Designing a nanobody against an Umbelopsis serine hydrolase domain-containing protein

The target is a serine hydrolase domain-containing protein from Umbelopsis, or possibly one domain of it: MAPPQSSKLRILCLHGWMQNTEVMTRNMGAIINRFKDSIEFVIPNGTFELPTSMRPGRPTNTPLAAWMIPKRSDGGDLVELEGFSETMEFLVQFLSDQGPFDGILGFSQGAGLSVILMSILSHDDWRERYHVPDHVQPFRLGVILSGFMLYTPSYAEFYQQGKITTPTLHVYSRQDDIISIDRSLQLIDTMFTDAVHASHDLGHRVVATPQLIKDYERFFNRFVYIQPTSTL

The starting nanobody, numbered sequentially along its chain: QVQLVESGGGLVQAGGTLKLSCAASGSTSSIFAMAWYRQAPGKQRELVASIDILGSTDYADSVKGRFTISKDNAENTLYLRMNSLKPEDTAVYYCKAFSFKGKKVLEYWGQGTQVTVSS

Here is the predicted structure of the unmutated complex.
């Protein structure tokens, strides 16, 4: 294996439904600051633009966004996520143009998408199907925030090809009314062999409590390179 | 097309409770968020509460703790339960839906239902 070409880890970060780069950056502020000397967090904006007027209590300077659009059946069940092909095309191109990336981090919808992308990059047949360039390497680590399996028949195959062996940190909350803890635990049990767990009490959000910062430190320190001291 | 019909408005004493309903019909599968707005006489229409397709809610500061938005996905009906009503809550309340057609967001409005809170 060739040595890394950068002294910093680079982590691709995928925000949640009805968020954007601005929101994710703000919510990750303490994490970004804690690791600013060792990790570069790259936070692209979602592929589908949404009106800012839908969030009266949480103003942003830029439009809200999404990676995929949920759809319901006539019976009210969520049955489809529209825009997967467009978003995968964007992400594959982004990995090619803006890479290399050492890791991926995703929140909520971004977490579900992150798991699928980890699976695609780790299987030669899916790399071919999604036209992943040879220079795009699988991730060395993942961080999954309020994760779940994307439940539609269209995506079931991604959960049936065996477990992901890439080390991951999973963060969830018992107070999460959007993604229940049971859904996050089901994802972990189904899909991961090297999973570290962390929790908080603040519901469906990206947070960095003092304890979570320690959990992030313990996990990231497994991968972070020590900076040379020759320049001071 | 999406049609929205509000109901449940009326006259209520200060401190009282009302529950508004908004029945959605038509091409409802593409709705990804719904909201309640209100417009008092001489004022601009303002967003009161919203709920997205995943159940995430948001509220204007003036109604937090008093109003609750909810949605019955099987019945395609949006609700607003209003507790501890004040005269300043007097307004026409409108239901709004947001849907996708391709990458374009379409917005649909109901006709409104009057809420009057007497002192």
């Amino acid at each position: 294996m060739a040595p890394p070409q950068s002294s910093k880890l680079r982590i691709l970060c995928l925000h949640g439904w009805m968020q954007n780069t601005e929101v994710m950056t703000r919510n990750m502020g303490a994490i970004i600051n804690r690791f600013k000397d060792s990790i570069e967090f790259v936070i692209p904006n979602g592929t589908f633009e949404l009106p800012t007027s839908m969030r009266p209590g949480r103003p942003t300077n830029t439009p809200l966004a999404a990676w995929m659009i949920p759809k319901r059946s006539d019976g009210g069940d969520l049955v489809e996520l529209e825009g997967f092909s467009e978003t995968m095309e964007f992400l594959v191109q982004f990995l090619s143009d803006q890479g290399p990336f050492d890791g991926i981090l995703g929140f909520s919808q971004g977490a579900g998408l992150s798991v699928i992308l980890m699976s695609i990059l780790s299987h030669d047949d899916w790399r071919e199907r999604y036209h992943v360039p040879d220079h795009v390497q699988p991730f060395r680590l993942g961080v999954i925030l309020s994760g779940f399996m994307l439940y539609t028949p269209s995506y079931a195959e991604f959960y049936q090809q065996g477990k992901i062996t890439t080390p991951t940190l999973h963060v969830y909350s018992r107070q999460d009314d959007i993604i229940s803890i049971d859904r996050s635990l089901q994802l972990i049990d189904t899909m991961f062999t090297d999973a570290v767990h962390a929790s908080h009490d603040l519901g469906h959000r990206v947070v960095a409590t003092p304890q979570l910062i320690k959990d992030y430190e313990r996990f990231f320190n497994r991968f972070v390179y020590i900076q040379p001291t020759s320049t001071l | 097309q999406v049609q929205l019909v509000e109901s449940g408005g009326g006259l209520v004493q200060a401190g009282g409770t009302l529950k508004l309903s908004c029945a959605a019909s038509g091409s409802t599968s593409s709705i990804f968020a719904m909201a309640w707005y209100r417009q008092a006489p001489g004022k601009q229409r303002e967003l009161v509460a919203s709920i997205d397709i995943l159940g995430s809610t948001d509220y204007a500061d003036s109604v937090k703790g008093r109003f609750t938005i909810s949605k019955d996905n099987a019945e395609n009906t949006l609700y607003l339960r209003m507790n501890s009503l004040k005269p300043e809550d007097t307004a026409v309340y409108y239901c709004k839906a947001f849907s996708f057609k391709g990458k374009k967001v379409l917005e649909y409005w109901g006709q409104g239902t009057q809420v009057t809170v007497s002192s």

All structures and binding effects here are computer predictions, not measurements.

1. The first mutant pairs S50G in CDR2 with V105F in CDR3, for a predicted gain over the starting design. V105 reached only the target's P51, whereas the phenylalanine ring also meets F48, L50 and I69, a hydrophobic patch well suited to an aromatic side chain. G50 gives up the serine's hydrogen bond to the backbone of target M54. The new ring contacts are a plausible source of the gain, though this mutant cannot separate the two substitutions. Both carry forward in what is now the current lead.

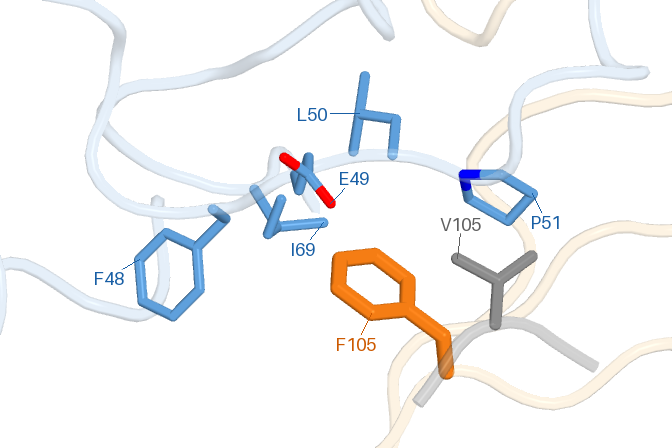
V105F beside target F48, L50, P51 and I69, with the old side chain in gray, the new one in orange and target residues in blue. Dashes in these pictures mark polar contacts in a single prediction; the discussion ignores those that don't recur across predictions.

2. Combining L54E in CDR2 with F105L brings a large predicted loss. E54 still touches the target's W17 and adds I178, but this places a charge against nonpolar side chains. L105 retreats to target P51 alone. Either substitution could be responsible, and neither is kept.

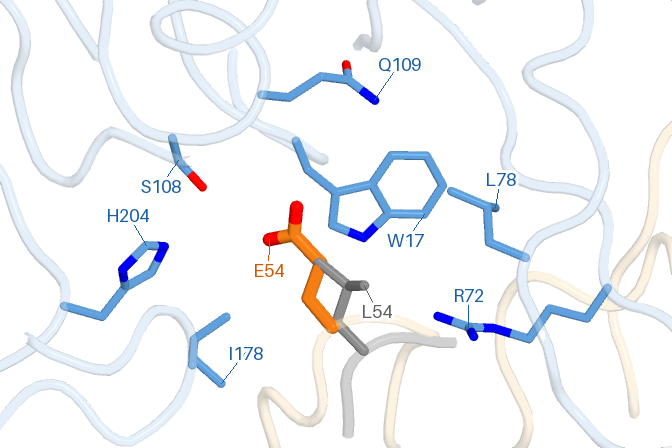
L54E with nearby target residues, including W17, L78 and I178.

3. A33V in CDR1 and F98Y in CDR3 together give a predicted gain. A33 only grazed the target's M54, while the bulkier valine nestles against both M18 and M54, whose flexible, nonpolar side chains suit it. Y98 keeps target P51 and trades M54 for the more polar T52. Elsewhere, the nanobody's S29 and D58 pick up hydrogen bonds to the backbone of target R72 and R55, respectively. The credit belongs to the pair, and both join the current lead.

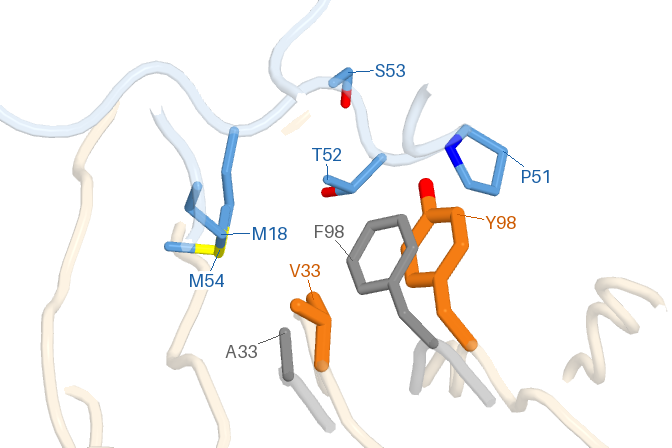
F98Y and A33V near target M18, P51, T52 and M54.

4. With L54Y, the result is a predicted gain. The leucine rested against the target's W17, and tyrosine keeps that contact while extending to P70 and V79. The neighboring nanobody residue I53 lets go of target W17 and L78, but the broad ring seems to cover this nonpolar surface well enough to compensate. Y54 becomes part of the current lead.

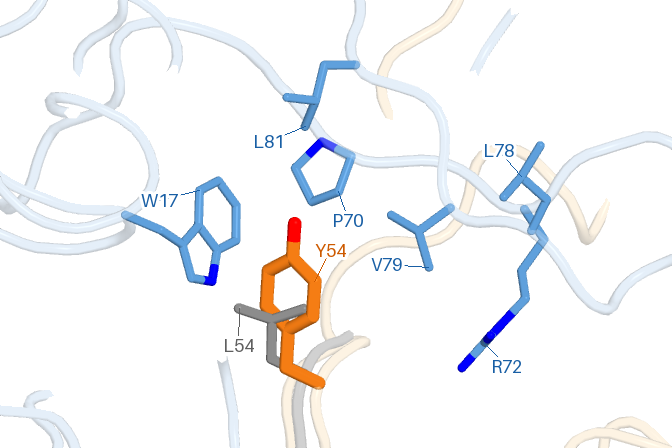
L54Y among target W17, P70 and V79.

5. The CDR3 substitutions Y98W and F105V produce a large predicted loss. W98 leaves the target's P51 and T52 for M54, and V105 holds on to P51 alone. The nanobody shifts on the target, and its framework residue Y37 loses a hydrogen bond to target S53. Both substitutions disturb the grip around P51, so the blame cannot be divided here. The current lead stays.

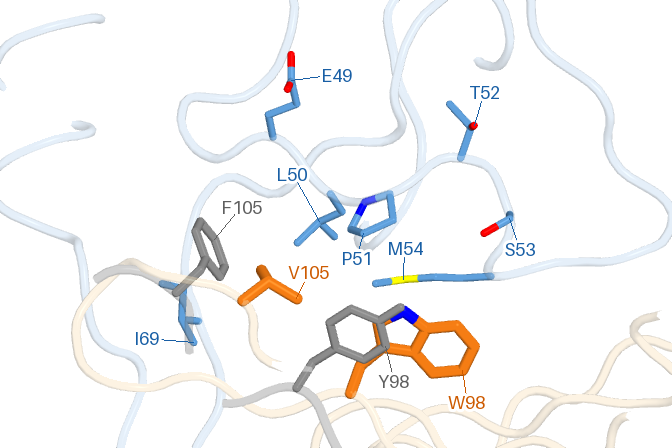
F105V and Y98W around target L50, P51, T52, M54 and I69.

6. I51D, in CDR2, leads to a large predicted loss. The isoleucine only brushed the target's M54, and the aspartate has no lasting contact, so direct interactions explain little. Yet the nanobody shifts, and its D52 and D58 lose contacts. Position 51 usually faces into the antibody fold, so a charge there may unsettle the loop. I51 is retained.

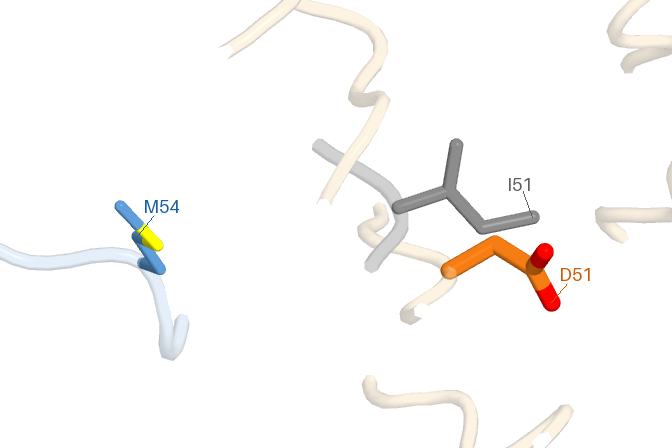
I51D near target M54.

7. Making S29Y in CDR1 results in a large predicted loss. Serine and tyrosine form the same backbone-to-backbone hydrogen bond with the target's R72, and the ring finds no new partner. Farther away, the nanobody's D52 loses target M18 and its D58 loses the bond to the R55 backbone. The local contacts do not explain why, and the substitution is dropped.

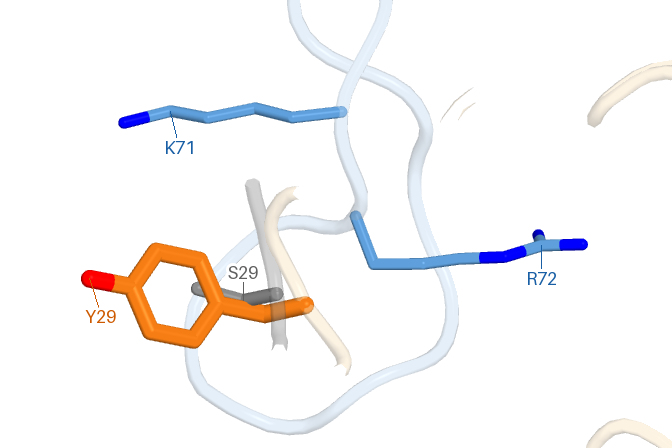
S29Y beside target K71 and R72.

8. A large predicted loss follows from Y98L with E107W, both in CDR3. L98 keeps the target's P51 but no longer reaches T52. W107 leans on P51, which the glutamate had hardly touched, while the bond between nanobody Y37 and target S53 disappears. Extra hydrophobic contact at the proline is evidently not enough for this pair, and the current lead stands.

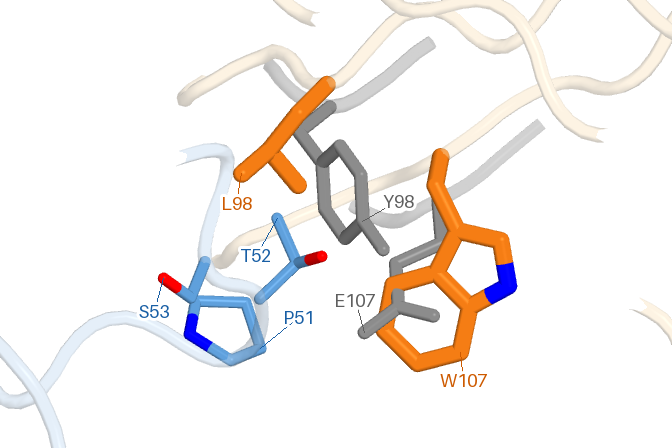
Y98L and E107W next to target P51, T52 and S53.

9. F32R in CDR1, combined with Y54T, gives a large predicted loss. F32 lay against the target's W17 and I69. Arginine keeps I69, adds K71, hydrogen-bonds to the P70 backbone and forms a salt bridge with E82, but it leaves W17. T54 only skims target W17 and L78, and the nanobody shifts position. The new polar bonds apparently cannot make up for removing both rings from W17, so neither substitution is kept.

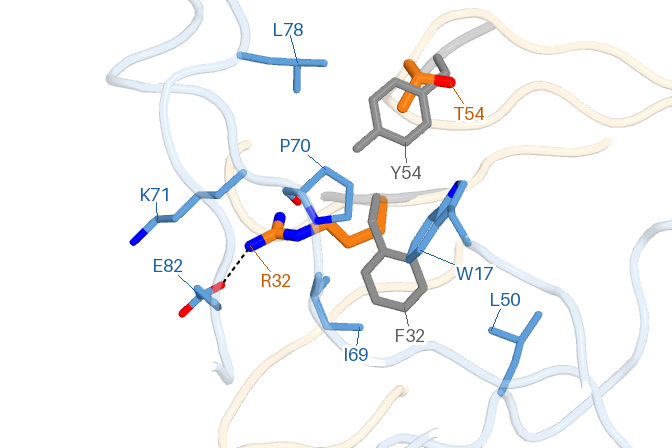
F32R and Y54T with target W17, I69, P70, K71 and E82.

10. For D58F in CDR2, the outcome is a predicted loss. The aspartate lay along the target's M54, R55 and P56 and hydrogen-bonded to the R55 backbone. Phenylalanine touches M18 and P56 but cannot make that bond. This stretch of target loop seems to prefer a polar partner, and D58 stays.

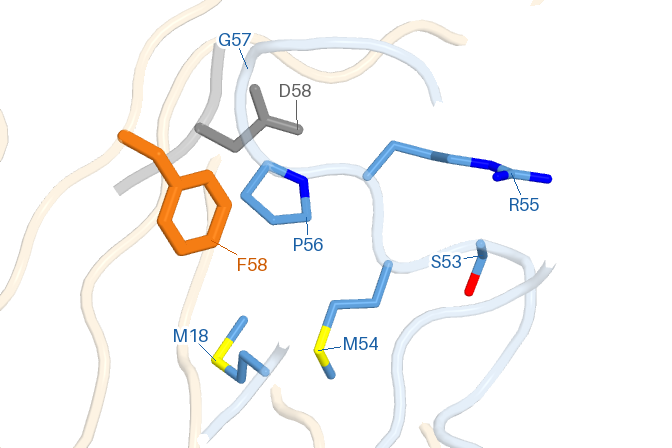
D58F alongside target M18, M54, R55 and P56.

11. The reversion Y98F comes out as a predicted loss. Without its hydroxyl, the ring keeps the target's P51 but swaps T52 for M54. The nanobody's D58 also loses its backbone bond to target R55, though it gains a salt bridge with that residue. This isolates a benefit of tyrosine at 98, perhaps because its polar tip holds the ring toward T52. The current lead keeps Y98.

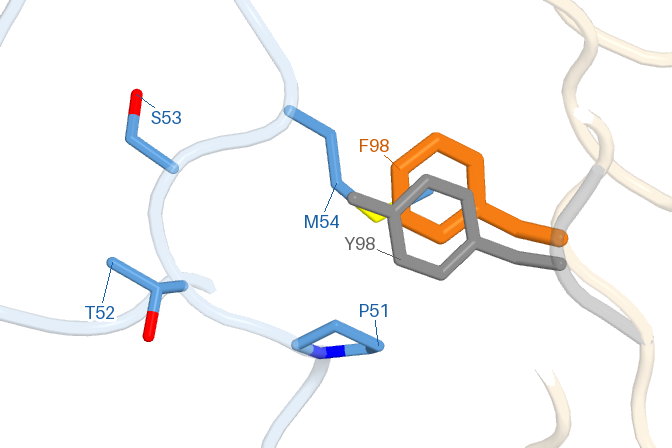
Y98F near target P51, T52 and M54.

12. On its own, F105V causes a large predicted loss. Valine touches the target's P51 but falls short of F48, L50 and I69. The nanobody shifts, and its F32 loses target I69 as well. The ring at 105 therefore appears to anchor the interface, and its removal could by itself account for mutant 5. F105 remains.

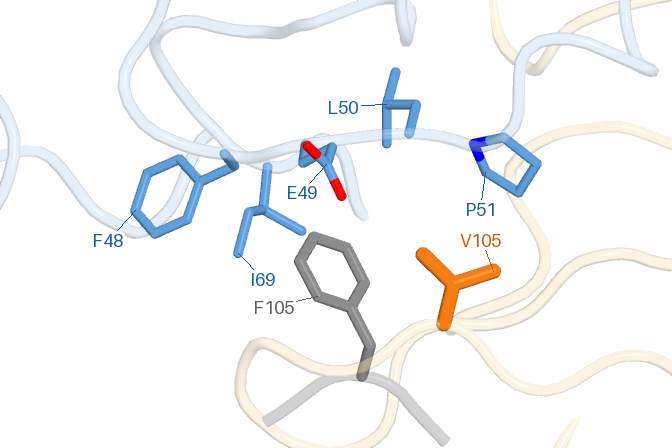
F105V facing target F48, L50, P51 and I69.

13. Pairing G50S with F105T yields a large predicted loss. S50 restores the hydrogen bond to the backbone of target M54, but T105, like valine and leucine, reaches only P51. The nanobody's V33 also loses target M54. The missing ring is the likely cause, although the serine's share is unknown. The current lead is unchanged.

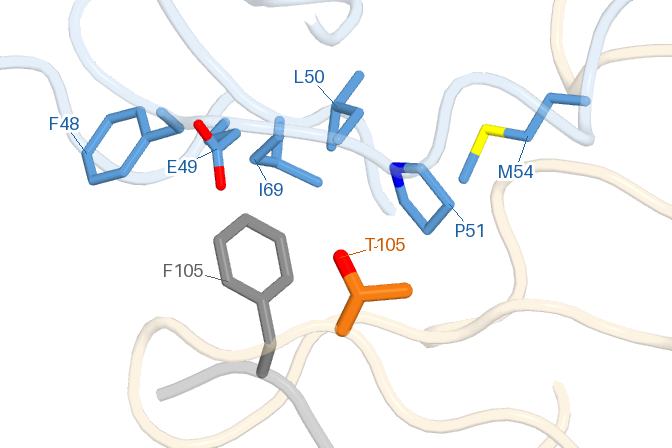
F105T with target F48, L50, P51, M54 and I69.

14. F105W registers a large predicted loss. Tryptophan keeps the target's L50, P51 and I69 but loses F48, and the nanobody's K103 no longer rests against target E86. These changes look modest for so large an effect. The site may fit phenylalanine too closely to accept a bigger ring, and the substitution is not kept.

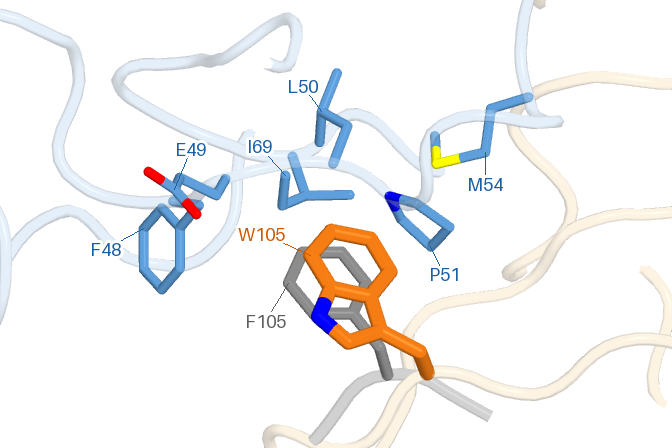
F105W amid target F48, L50, P51 and I69.

The best design overall is mutant 4, which carries A33V, S50G, L54Y, F98Y and V105F. It shows a large predicted gain over the start, and its interface is modelled with confidence.

Its sequence is: QVQLVESGGGLVQAGGTLKLSCAASGSTSSIFVMAWYRQAPGKQRELVAGIDIYGSTDYADSVKGRFTISKDNAENTLYLRMNSLKPEDTAVYYCKAYSFKGKKFLEYWGQGTQVTVSS

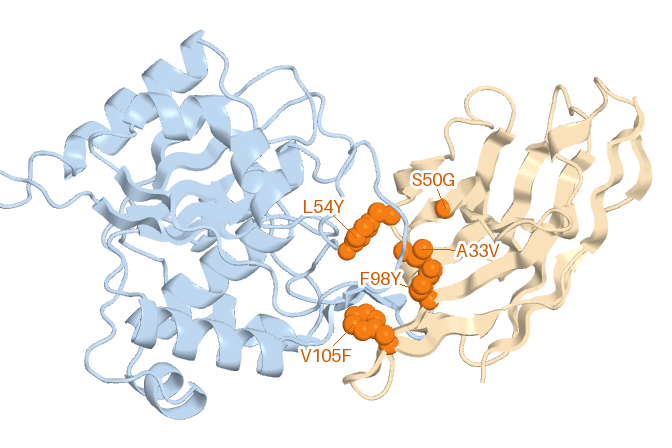
The final complex, with the target in pale blue, the nanobody in pale orange and side chains that differ from the start as orange spheres.

For this target, the predictions favor well-fitted aromatic rings on a surface made largely of loops. The clearest preference is phenylalanine at nanobody position 105, spanning target F48, L50, P51 and I69. Tyrosine is favored at 54, against target W17, P70 and V79, and at 98, against P51 and T52. The best design also sets F32 against target W17 and I69, and V33 against M18 and M54, with glycine at 50, though none of these was tested alone.

Polar contacts complete the modelled interface. Aspartate is preferred to phenylalanine at nanobody position 58, where it bonds to the backbone of target R55. The nanobody's S29 and I53 hydrogen-bond to target R72, its Y37 to S53 and its D52 to W17, while its K103 forms a salt bridge with target E86.

The predictions argue against either shrinking or enlarging nanobody F105, removing the hydroxyl of Y98, and placing aspartate at 51 or tyrosine at 29. Mutants that put charged or small polar side chains in place of the hydrophobic ones around target W17 also fare poorly, even when they add a salt bridge.